Supplementary note: sequence changes in a nanobody modelled against a Flavobacteriales phage tail protein

The target is a phage tail protein from Flavobacteriales, and the sequence shown may be one domain of it.

Target sequence: MYKYIILIAILLLVACKSETKKDTNETVKDEITEITTNVKPKGNTTYLCKINDIDWAYTKASGILSTHAKTKKRTALITFKKKLEKGSEHLQLTYDADTFQLIAASLQLKFPKKDGSLFTCYYDLKPETRKRHPESELSGSIDLSNASSASGTAEIKNLNINYEKENLKNLENAVLTITGLKFENIGYSDTDNLFK

The binder is a nanobody, numbered sequentially along the chain shown.

Starting design: QVQLVESGGGSAQPGGSLRLSCAVSGSDDSVLAAGWFRQAPGKQRELVARITDADGSTNYADSVKGRFTISRDNGWNTVYLQSNSLKPEDSAVYYCNVFIFSESKFKIVSYWGQGTQVTVSS

Modelled complex:
Amino acid sequence: MYKYIILIAILLLVACKSETKKDTNETVKDEITEITTNVKPKGNTTYLCKINDIDWAYTKASGILSTHAKTKKRTALITFKKKLEKGSEHLQLTYDADTFQLIAASLQLKFPKKDGSLFTCYYDLKPETRKRHPESELSGSIDLSNASSASGTAEIKNLNINYEKENLKNLENAVLTITGLKFENIGYSDTDNLFK
Amino acid sequence: QVQLVESGGGSAQPGGSLRLSCAVSGSDDSVLAAGWFRQAPGKQRELVARITDADGSTNYADSVKGRFTISRDNGWNTVYLQSNSLKPEDSAVYYCNVFIFSESKFKIVSYWGQGTQVTVSS
């Protein structure tokens, strides 16, 4: 059903354009953009950011502040989940809890394959792999001055799909740029305090 | 529904050993940390040992260091407390406590077992 709805919308755009050579206000770009991000959430959503200029919103968010046992490095992991009719999408941000700077990002988004079925696409940028991705940038900060709620920002440029690029129906989804990401008052827990 | 069931308690002589087990069931959600608490009659419940997620870091009450060892299997299906060199003052009800990230509530939730009795006679 979802596959045929997307296909019909694309075909209708092509048919309309075959009759006339003008009217740039009704572009295939807008229909493709709507189709690629028009996965209906289950429940109320909160706007977070644009992903490749398409609005993205979440249904749930939570934060975890933790200490790495070996390195003693403290990090804040903020997870945004968009619950869908089937499955979910995730956007996850890792901040250094001492410098408050964004240091990693991970996304799981659902996009069509060439046959129109959905699959989960994974995108990661981590401190240990950033040298291999000079085209990729991330920046942003977190405010942890409140002991139980977090606010912050992020901007991520040129975040590549981890694998299965060849399965994508729309190759523009092989690379993500996340802009305007801002969150306020996300509840978080410090795992150093769980047993107190 | 998450359930914790402790087992492996019972009687021991001073210097003996007991292995306590805590079976964790009823959820596919991730266990983040676990601990063993104990409570003797007329006393407050105290943390005995704790273990945290994938790196397995542990911490112990001073009264049990070097004698007790907390561990878990790879899947967090069972949490253990190996209790060696037992003393009469180790006699208490021992409770398992786990912290799980609940996907449905999208937050960390705490669960407790019903306890298992350890009695060390002299």
């Amino acid at each position: 059903m979802y596959k045929y709805i997307i296909l019909i919308a694309i075909l209708l755009l092509v048919a309309c354009k075959s009759e006339t050579k003008k009217d740039t206000n009704e572009t295939v770009k807008d229909e493709i953009t709507e189709i690629t991000t028009n996965v209906k959430p289950k429940g109320n959503t909160t706007y977070l950011c644009k992903i490749n200029d398409i609005d993205w919103a979440y249904t749930k968010a939570s934060g975890i502040l933790s200490t790495h046992a070996k390195t003693k490095k403290r990090t804040a992991l903020i997870t945004f989940k968009k619950k869908l009719e089937k499955g979910s999408e995730h956007l996850q941000l890792t901040y250094d809890a001492d410098t408050f700077q964004l240091i990693a990002a991970s996304l799981q988004l659902k996009f069509p394959k060439k046959d129109g079925s959905l699959f989960t696409c994974y995108y990661d940028l981590k401190p240990e792999t950033r040298k291999r991705h000079p085209e990729s940038e991330l920046s942003g900060s977190i405010d942890l001055s409140n002991a139980s709620s977090a606010s912050g920002t992020a901007e991520i440029k040129n975040l590549n799909i981890n694998y299965e690029k060849e399965n994508l129906k729309n190759l523009e989804n092989a690379v993500l740029t996340i802009t305007g990401l801002k969150f306020e008052n996300i509840g978080y827990s410090d795992t150093d305090n769980l047993f107190k | 529904q998450v359930q914790l069931v402790e087992s492996g308690g019972g009687s021991a002589q001073p210097g003996g050993s007991l292995r306590l087990s805590c079976a964790v069931s009823g959820s596919d959600d991730s266990v983040l940390a676990a601990g063993w608490f104990r409570q003797a009659p007329g006393k407050q419940r105290e943390l005995v040992a704790r273990i945290t997620d994938a790196d397995g870091s542990t911490n112990y009450a001073d009264s049990v260091k070097g004698r007790f060892t907390i561990s878990r299997d790879n899947g967090w299906n069972t949490v253990y407390l190996q209790s060696n060199s037992l003393k009469p003052e180790d006699s208490a009800v021992y409770y398992c406590n786990v912290f799980i990230f609940s996907e449905s509530k999208f937050k960390i939730v705490s669960y407790w077992g019903q306890g298992t009795q350890v009695t060390v006679s002299s």

Every structure and outcome below is a computed prediction, likely but not verified by experiment.

The modelled site on the target combines strands, carrying Lys60, Ala61, Ser62, Ile64, Ser66, Thr67, His68, Lys72, Thr79, Lys81, His90 and Ser189, with loops that contribute Lys3, Tyr4, Ala69, Thr191, Asp192, Leu194 and Phe195. It is thus rich in positive charge, with greasy patches at Ile64, Leu194 and Phe195. In the starting design, binder residues Ala33, Phe37, Leu47, Arg50 and Phe99 surrounded the target's Phe195. Phe101 and Ile108 lay against Ile64, and Phe106 covered the strand residues from Lys60 to Ser62 together with Thr79 and Lys81. Glu103 formed a salt bridge with Lys81, and the side chain of Asp55 hydrogen-bonded to the backbone of Ala69.

Trial 1 made F99A/K105E, both in CDR3. Phe99 had rested against the target's Leu194 and Phe195, while Lys105 had only grazed Lys60. The pair was predicted to be damaging, and the starting design remained the working design. The model could not place the variant reliably. Loss of the aromatic surface facing two hydrophobic target residues is a plausible cause, though K105E was not tested separately.

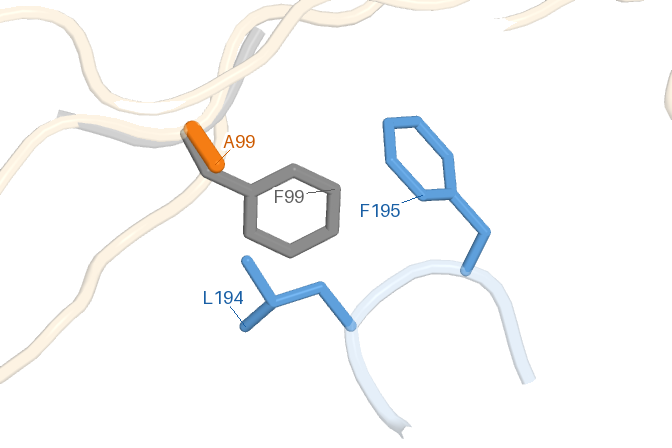
F99A near the target's Leu194 and Phe195, with the old side chain in gray, the new one in orange and target residues in blue. The close-ups each come from a single predicted structure, whose polar contacts are dashed; a bond that most other predictions lack is treated as absent in the text.

Trial 2 made S57W/N97F. Ser57, in CDR2, had been at the fringe of the target's Ala69, and Asn97, in CDR3, at the fringe of Phe195. By the model, the variant was much less likely to bind, and it was set aside. No dependable pose was obtained. Both changes put a large aromatic group where a small or polar one had sat, so crowding may have contributed.

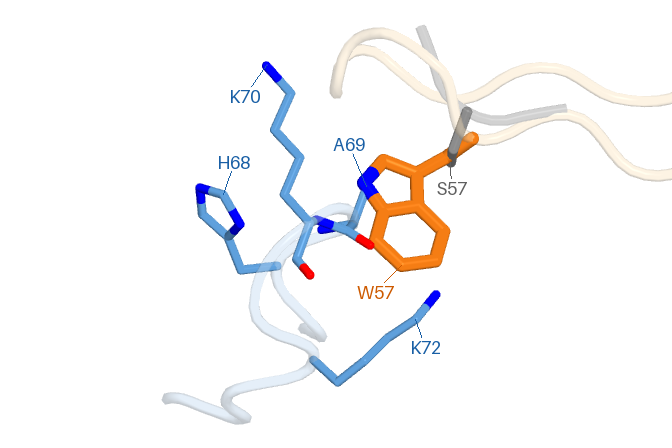
S57W near the target's His68, Ala69, Lys70 and Lys72, laid onto the earlier pose.

Trial 3 made N97R/F101Y in CDR3. Asn97 had lightly touched the target's Phe195, and Phe101 had covered Ile64. This pair was predicted to be strongly damaging, leaving the working design unchanged. With no trustworthy pose, the cause is uncertain; both changes added polarity near hydrophobic target residues, which may have been unfavorable.

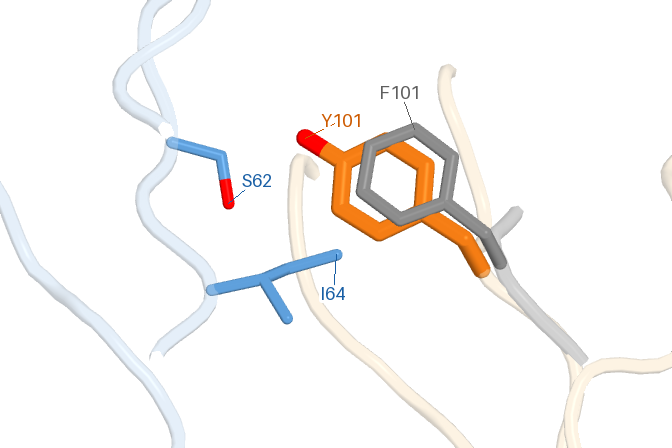
F101Y near the target's Ser62 and Ile64, laid onto the earlier pose.

Trial 4 made T52I/D55S in CDR2. Thr52 had no steady contact with the target, whereas Asp55 touched Ala69 and hydrogen-bonded to its backbone through the side chain. The pair was predicted to be highly advantageous, and both changes entered the working design. The pose shifted. Ile52 now lay against the target's Thr191 and Phe195, and Ser55 sat on Thr67 with a backbone-to-backbone hydrogen bond. Ala54 gained a similar bond with Ala69, and the backbone of Glu103 gained one to Lys81, while Ile108 lost its contact with Ile64. The new hydrophobic contact at Phe195 probably helped, but the two changes were not separated.

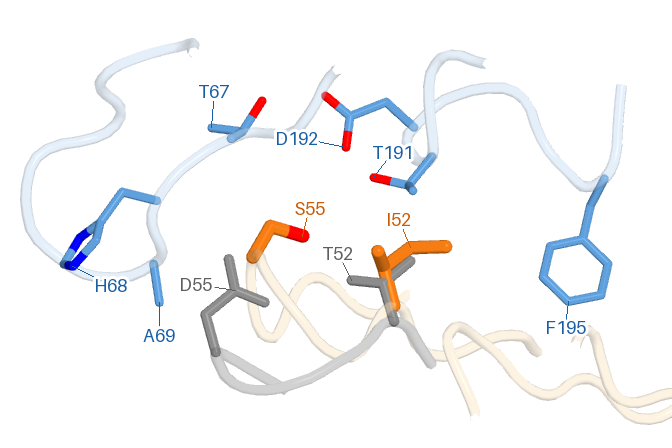
T52I/D55S near the target's Thr67, His68, Ala69, Thr191, Asp192 and Phe195, with the old binder laid onto the new pose.

Trial 5 made D53A/S110Y, in CDR2 and CDR3. Neither Asp53 nor Ser110 had a steady contact with the target. Even so, the variant was much less likely to bind, by the model, and was not kept. No firm pose emerged, and the contacts do not explain the size of the loss.

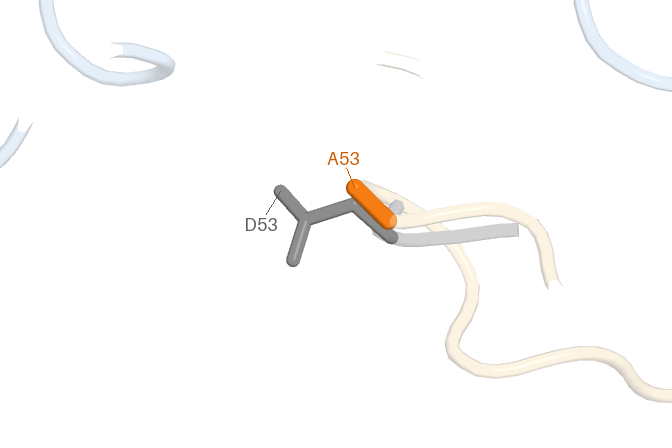
D53A, with no target residue close enough to be drawn.

Trial 6 made F99A/F106V. Phe99 faced the target's Leu194 and Phe195; Phe106 lay across Lys60, Ala61, Ser62, Thr79 and Lys81. The prediction was strongly damaging, and the working design stood. The binder could no longer be placed with confidence. Two aromatic side chains had been cut back at once, and the lost contact surface is the likeliest reason.

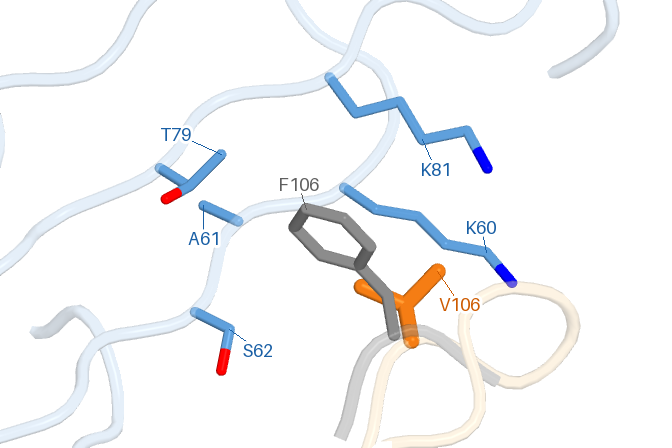
F106V near the target's Lys60, Ala61, Ser62, Thr79 and Lys81, laid onto the earlier pose.

Trial 7 made S55M/F101L. Ser55 touched the target's Thr67 and shared a backbone-to-backbone hydrogen bond with it, and Phe101 covered Ser62 and Ile64. The model rated this variant far less likely to bind, so it was dropped. Its pose was unreliable. Methionine is much bulkier than serine, and leucine lacks the aromatic ring; either difference could have mattered.

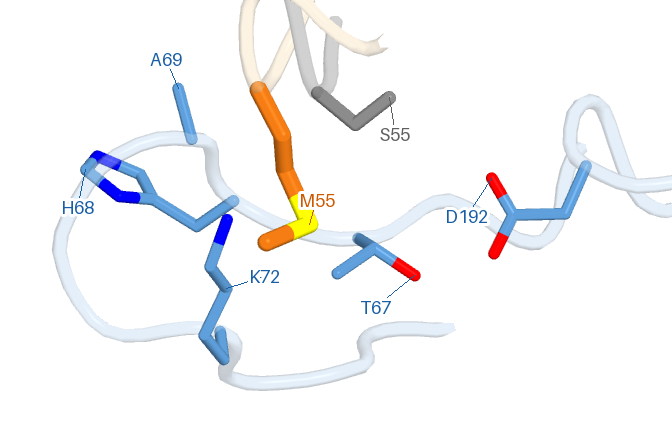
S55M near the target's Thr67, His68, Ala69, Lys72 and Asp192, laid onto the earlier pose.

Trial 8 made A33F/A34M in CDR1. Ala33 lay against the target's Phe195, and Ala34 just reached it. These changes were predicted to be severely damaging and were not carried forward. No convincing pose was found. Both replaced a small side chain with a much larger one, so a lack of room beside Phe195 is a reasonable inference.

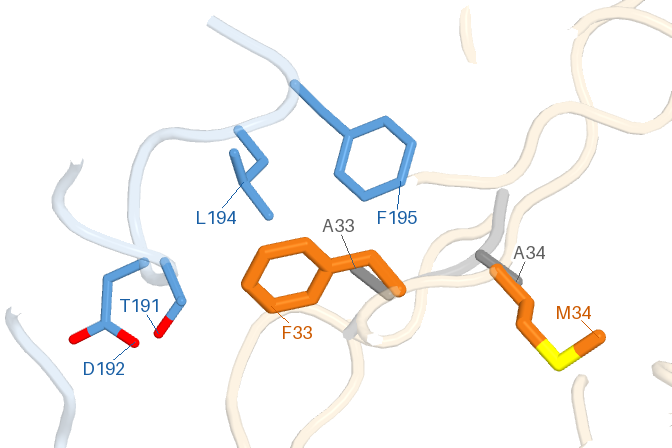
A33F/A34M near the target's Thr191, Asp192, Leu194 and Phe195, laid onto the earlier pose.

Trial 9 made S55F/F101Y. The old residues were again Ser55, bonded through its backbone to the target's Thr67, and Phe101, set against Ser62 and Ile64. The outcome was a large predicted loss, and the working design was retained. The model settled on no clear pose. The bulk added at position 55 may have disturbed the close approach to Thr67, but the tyrosine could also be responsible.

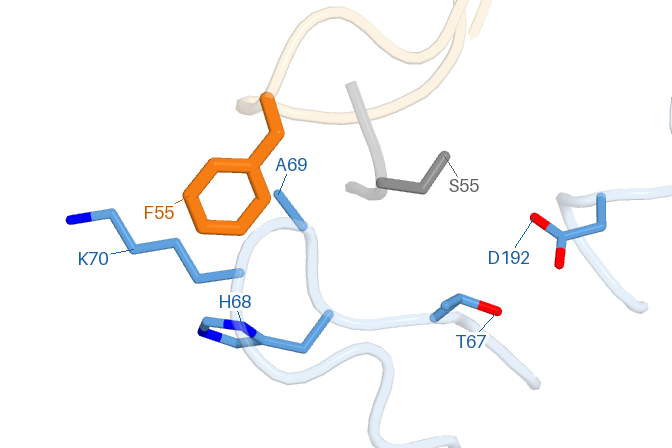
S55F near the target's Thr67, His68, Ala69, Lys70 and Asp192, laid onto the earlier pose.

Trial 10 made R50L/E103D, in CDR2 and CDR3. Arg50 lay against the target's Phe195. Glu103 held Lys81 by a salt bridge and also by a hydrogen bond from its backbone. The variant was much less likely to bind, by the model, and was rejected. In a different pose, Leu50 contacted Thr191 and Phe195, but Asp103 only skimmed Lys60. Loss of the charge pairing with Lys81 may explain the result better than the contacts of Leu50.

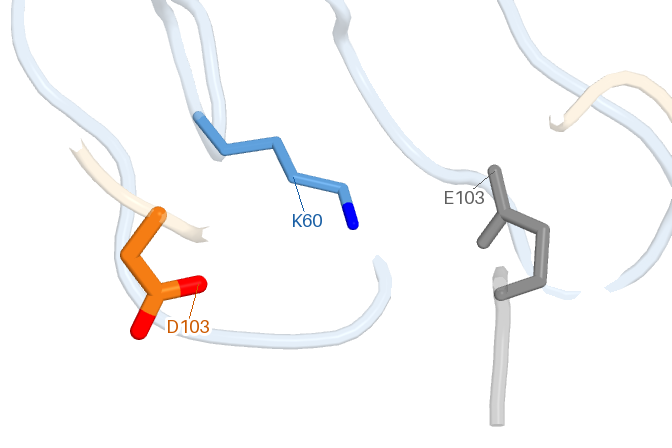
E103D near the target's Lys60, with the old binder laid onto the new pose.

Trial 11 made F99W/F106W. Phe99 met the target's Leu194 and Phe195, and Phe106 met the strand residues Lys60 to Ser62, Thr79 and Lys81. The pair was predicted to be strongly damaging and went no further. No reliable pose followed. Tryptophan keeps the aromatic character but is larger, so one or both sites may lack space for it.

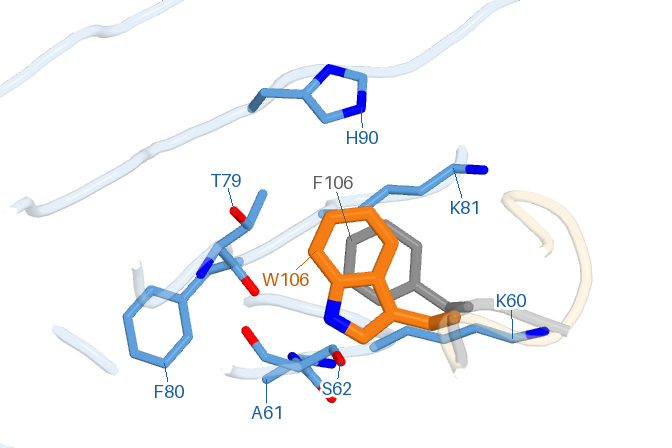
F106W near the target's Lys60, Ala61, Ser62, Thr79, Phe80, Lys81 and His90, laid onto the earlier pose.

Trial 12 made N97G/F101V. Asn97 made only slight contact with the target's Phe195, while Phe101 covered Ser62 and Ile64. By the model, binding became far less likely, and the working design did not change. The pose was not dependable. Valine offers less surface to Ile64 than phenylalanine does, a possible reason, although the glycine may also have contributed.

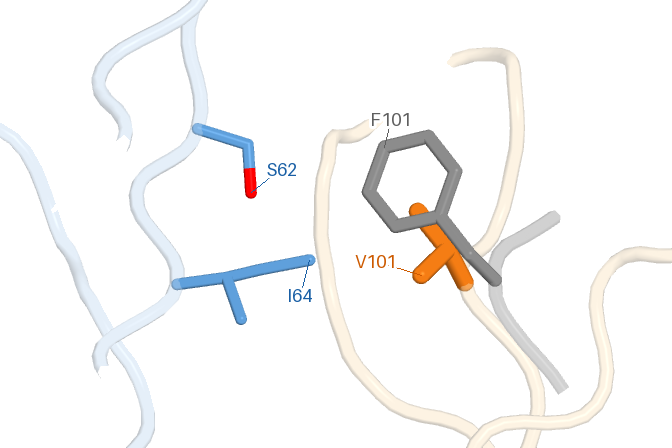
F101V near the target's Ser62 and Ile64, laid onto the earlier pose.

Trial 13 made A33G/F106V. Ala33 touched the target's Phe195, and Phe106 spanned Lys60, Ala61, Ser62, Thr79 and Lys81. This was predicted to be very damaging, and neither change was adopted. Confidence in the pose was lost. Both side chains had become smaller, which probably reduced contact with the target.

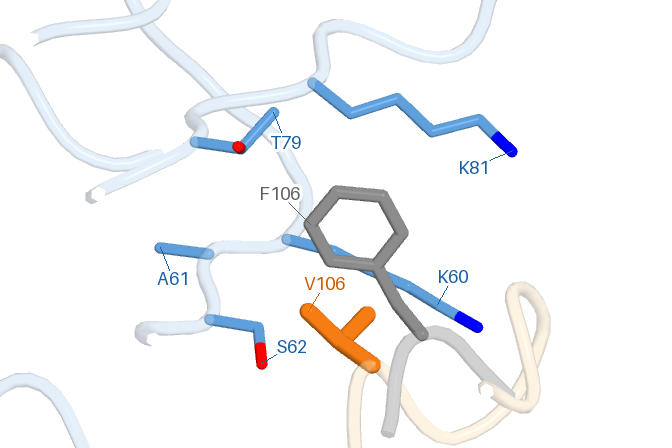
F106V near the target's Lys60, Ala61, Ser62, Thr79 and Lys81, laid onto the earlier pose.

Trial 14 made L32T/G35S in CDR1. Leu32 came marginally close to the target's Ile64 and Leu194, and Gly35 to Phe195. The variant was much less likely to bind, by the model, and was discarded. It had no well-defined pose. Both changes introduced a hydroxyl group near hydrophobic target residues, but such slight contacts hardly account for so large a loss.

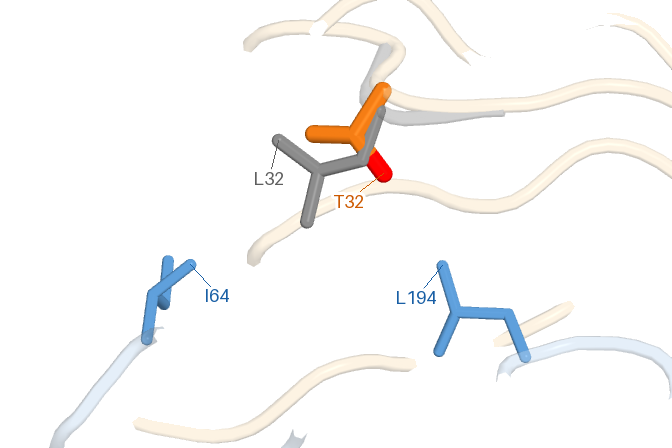
L32T near the target's Ile64 and Leu194, laid onto the earlier pose.

Trial 15 made G35I/F106I. Gly35 was at the edge of the target's Phe195, and Phe106 covered Lys60, Ala61, Ser62, Thr79 and Lys81. A large predicted loss followed, and the working design stayed in place. Again no secure pose was produced. Isoleucine is hydrophobic but not aromatic, which may matter at position 106; added bulk at position 35 is an equally open explanation.

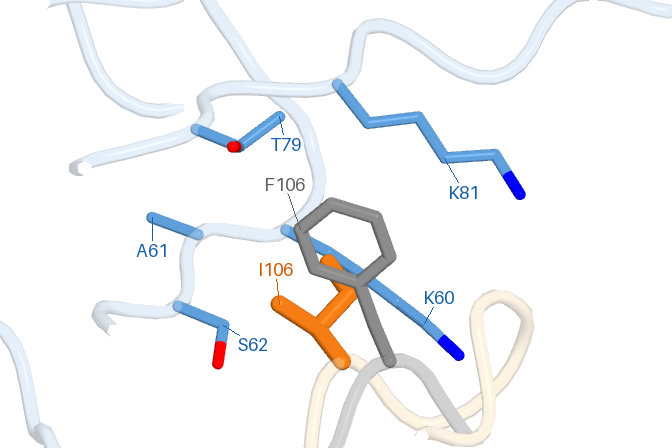
F106I near the target's Lys60, Ala61, Ser62, Thr79 and Lys81, laid onto the earlier pose.

Trial 16 made R50E/S104E. Arg50 lay against the target's Phe195, and the backbone of Ser104 hydrogen-bonded to Lys60. The pair was predicted to be advantageous, and both changes joined the working design. Glu50 kept the contact with Phe195, while Glu104 only brushed Lys60 and the backbone bond was lost. The contacts alone do not explain the gain; negative charge near a lysine-rich surface may have helped, more plausibly at position 104 than at 50.

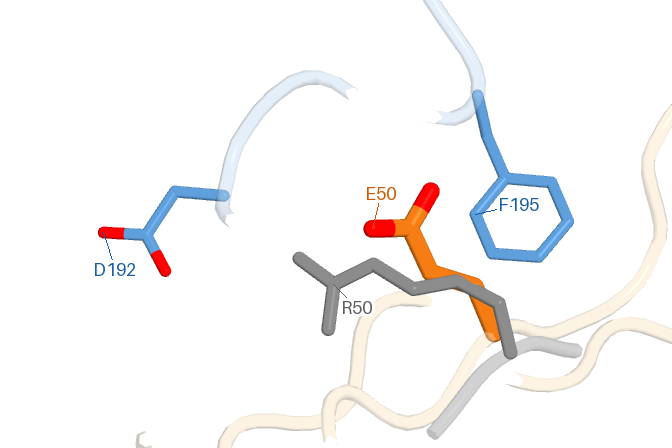
R50E near the target's Asp192 and Phe195.

Trial 17 made E50R/E103L. Glu50 touched the target's Phe195, and Glu103 held Lys81 through its salt bridge and backbone hydrogen bond. The prediction was strongly damaging, and the working design was kept. No credible pose remained. Leucine cannot pair with the charge of Lys81, a likely contributor, though the return to arginine was not tested alone.

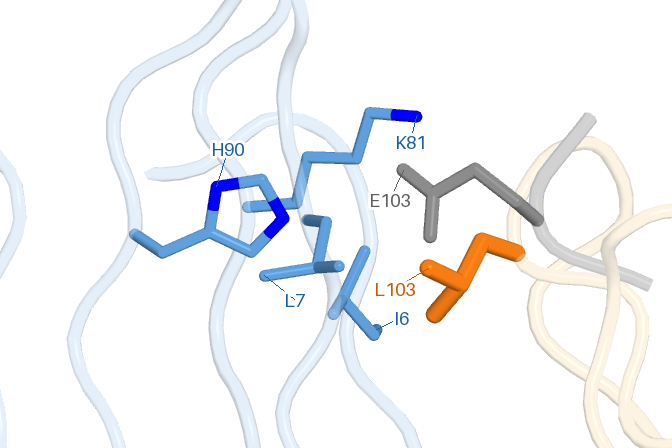
E103L near the target's Ile6, Leu7, Lys81 and His90, laid onto the earlier pose.

Trial 18 made A54S/S110Y. Ala54 touched the target's Tyr4 and hydrogen-bonded through its backbone to both Tyr4 and Ala69; Ser110 had no steady contact. The variant was predicted to be damaging and was not adopted. The pose shifted, leaving Ser54 against Thr94 and Tyr110 still without a steady contact. Loss of the Tyr4 and Ala69 contacts may explain the result.

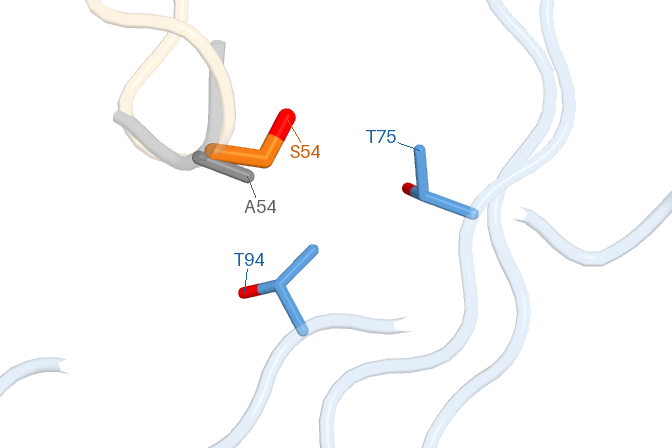
A54S near the target's Thr75 and Thr94, with the old binder laid onto the new pose.

The best design overall was therefore the one from trial 16, carrying R50E/T52I/D55S/S104E. By the model, it is much more likely to bind than the starting design.

Final design: QVQLVESGGGSAQPGGSLRLSCAVSGSDDSVLAAGWFRQAPGKQRELVAEIIDASGSTNYADSVKGRFTISRDNGWNTVYLQSNSLKPEDSAVYYCNVFIFSEEKFKIVSYWGQGTQVTVSS

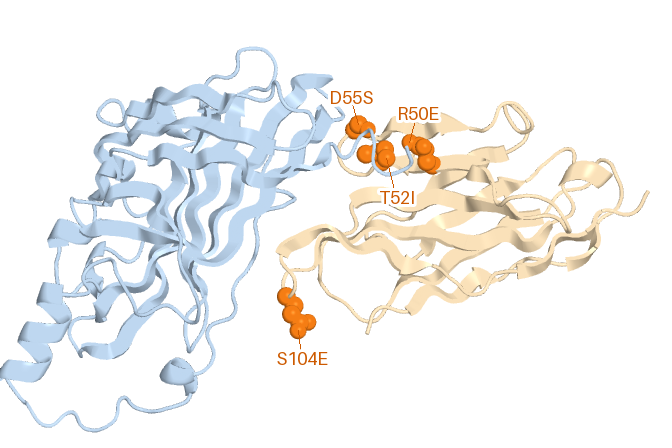
The whole final complex, with the target in pale blue, the binder in pale orange and the side chains that differ from the start as orange spheres.

Taken together, the predictions favor a binder that meets this target with aromatic and hydrophobic side chains flanked by negative charge. Phenylalanine was kept at positions 99, 101 and 106, facing Leu194 and Phe195, Ser62 and Ile64, and the Lys60 to Lys81 strand surface, respectively. Every smaller, larger or more polar substitute tried there fared worse, though always alongside another change. Small residues appear to suit positions 33, 54 and 55, near Phe195, Tyr4 and Thr67, and isoleucine at 52 adds hydrophobic contact with Phe195. Glutamate at 103 is favored for its salt bridge with Lys81; neither aspartate nor leucine did as well in the pairs tested. Glutamate at 50 and 104 came with a gain, but their separate contributions are unknown. The predictions advise against trimming the phenylalanines, crowding the small CDR1 and CDR2 positions, or giving up the charge at 103. They also urge caution at positions with little direct contact, such as 97 and 110, where every pair tried was predicted to be worse for reasons the contacts do not settle.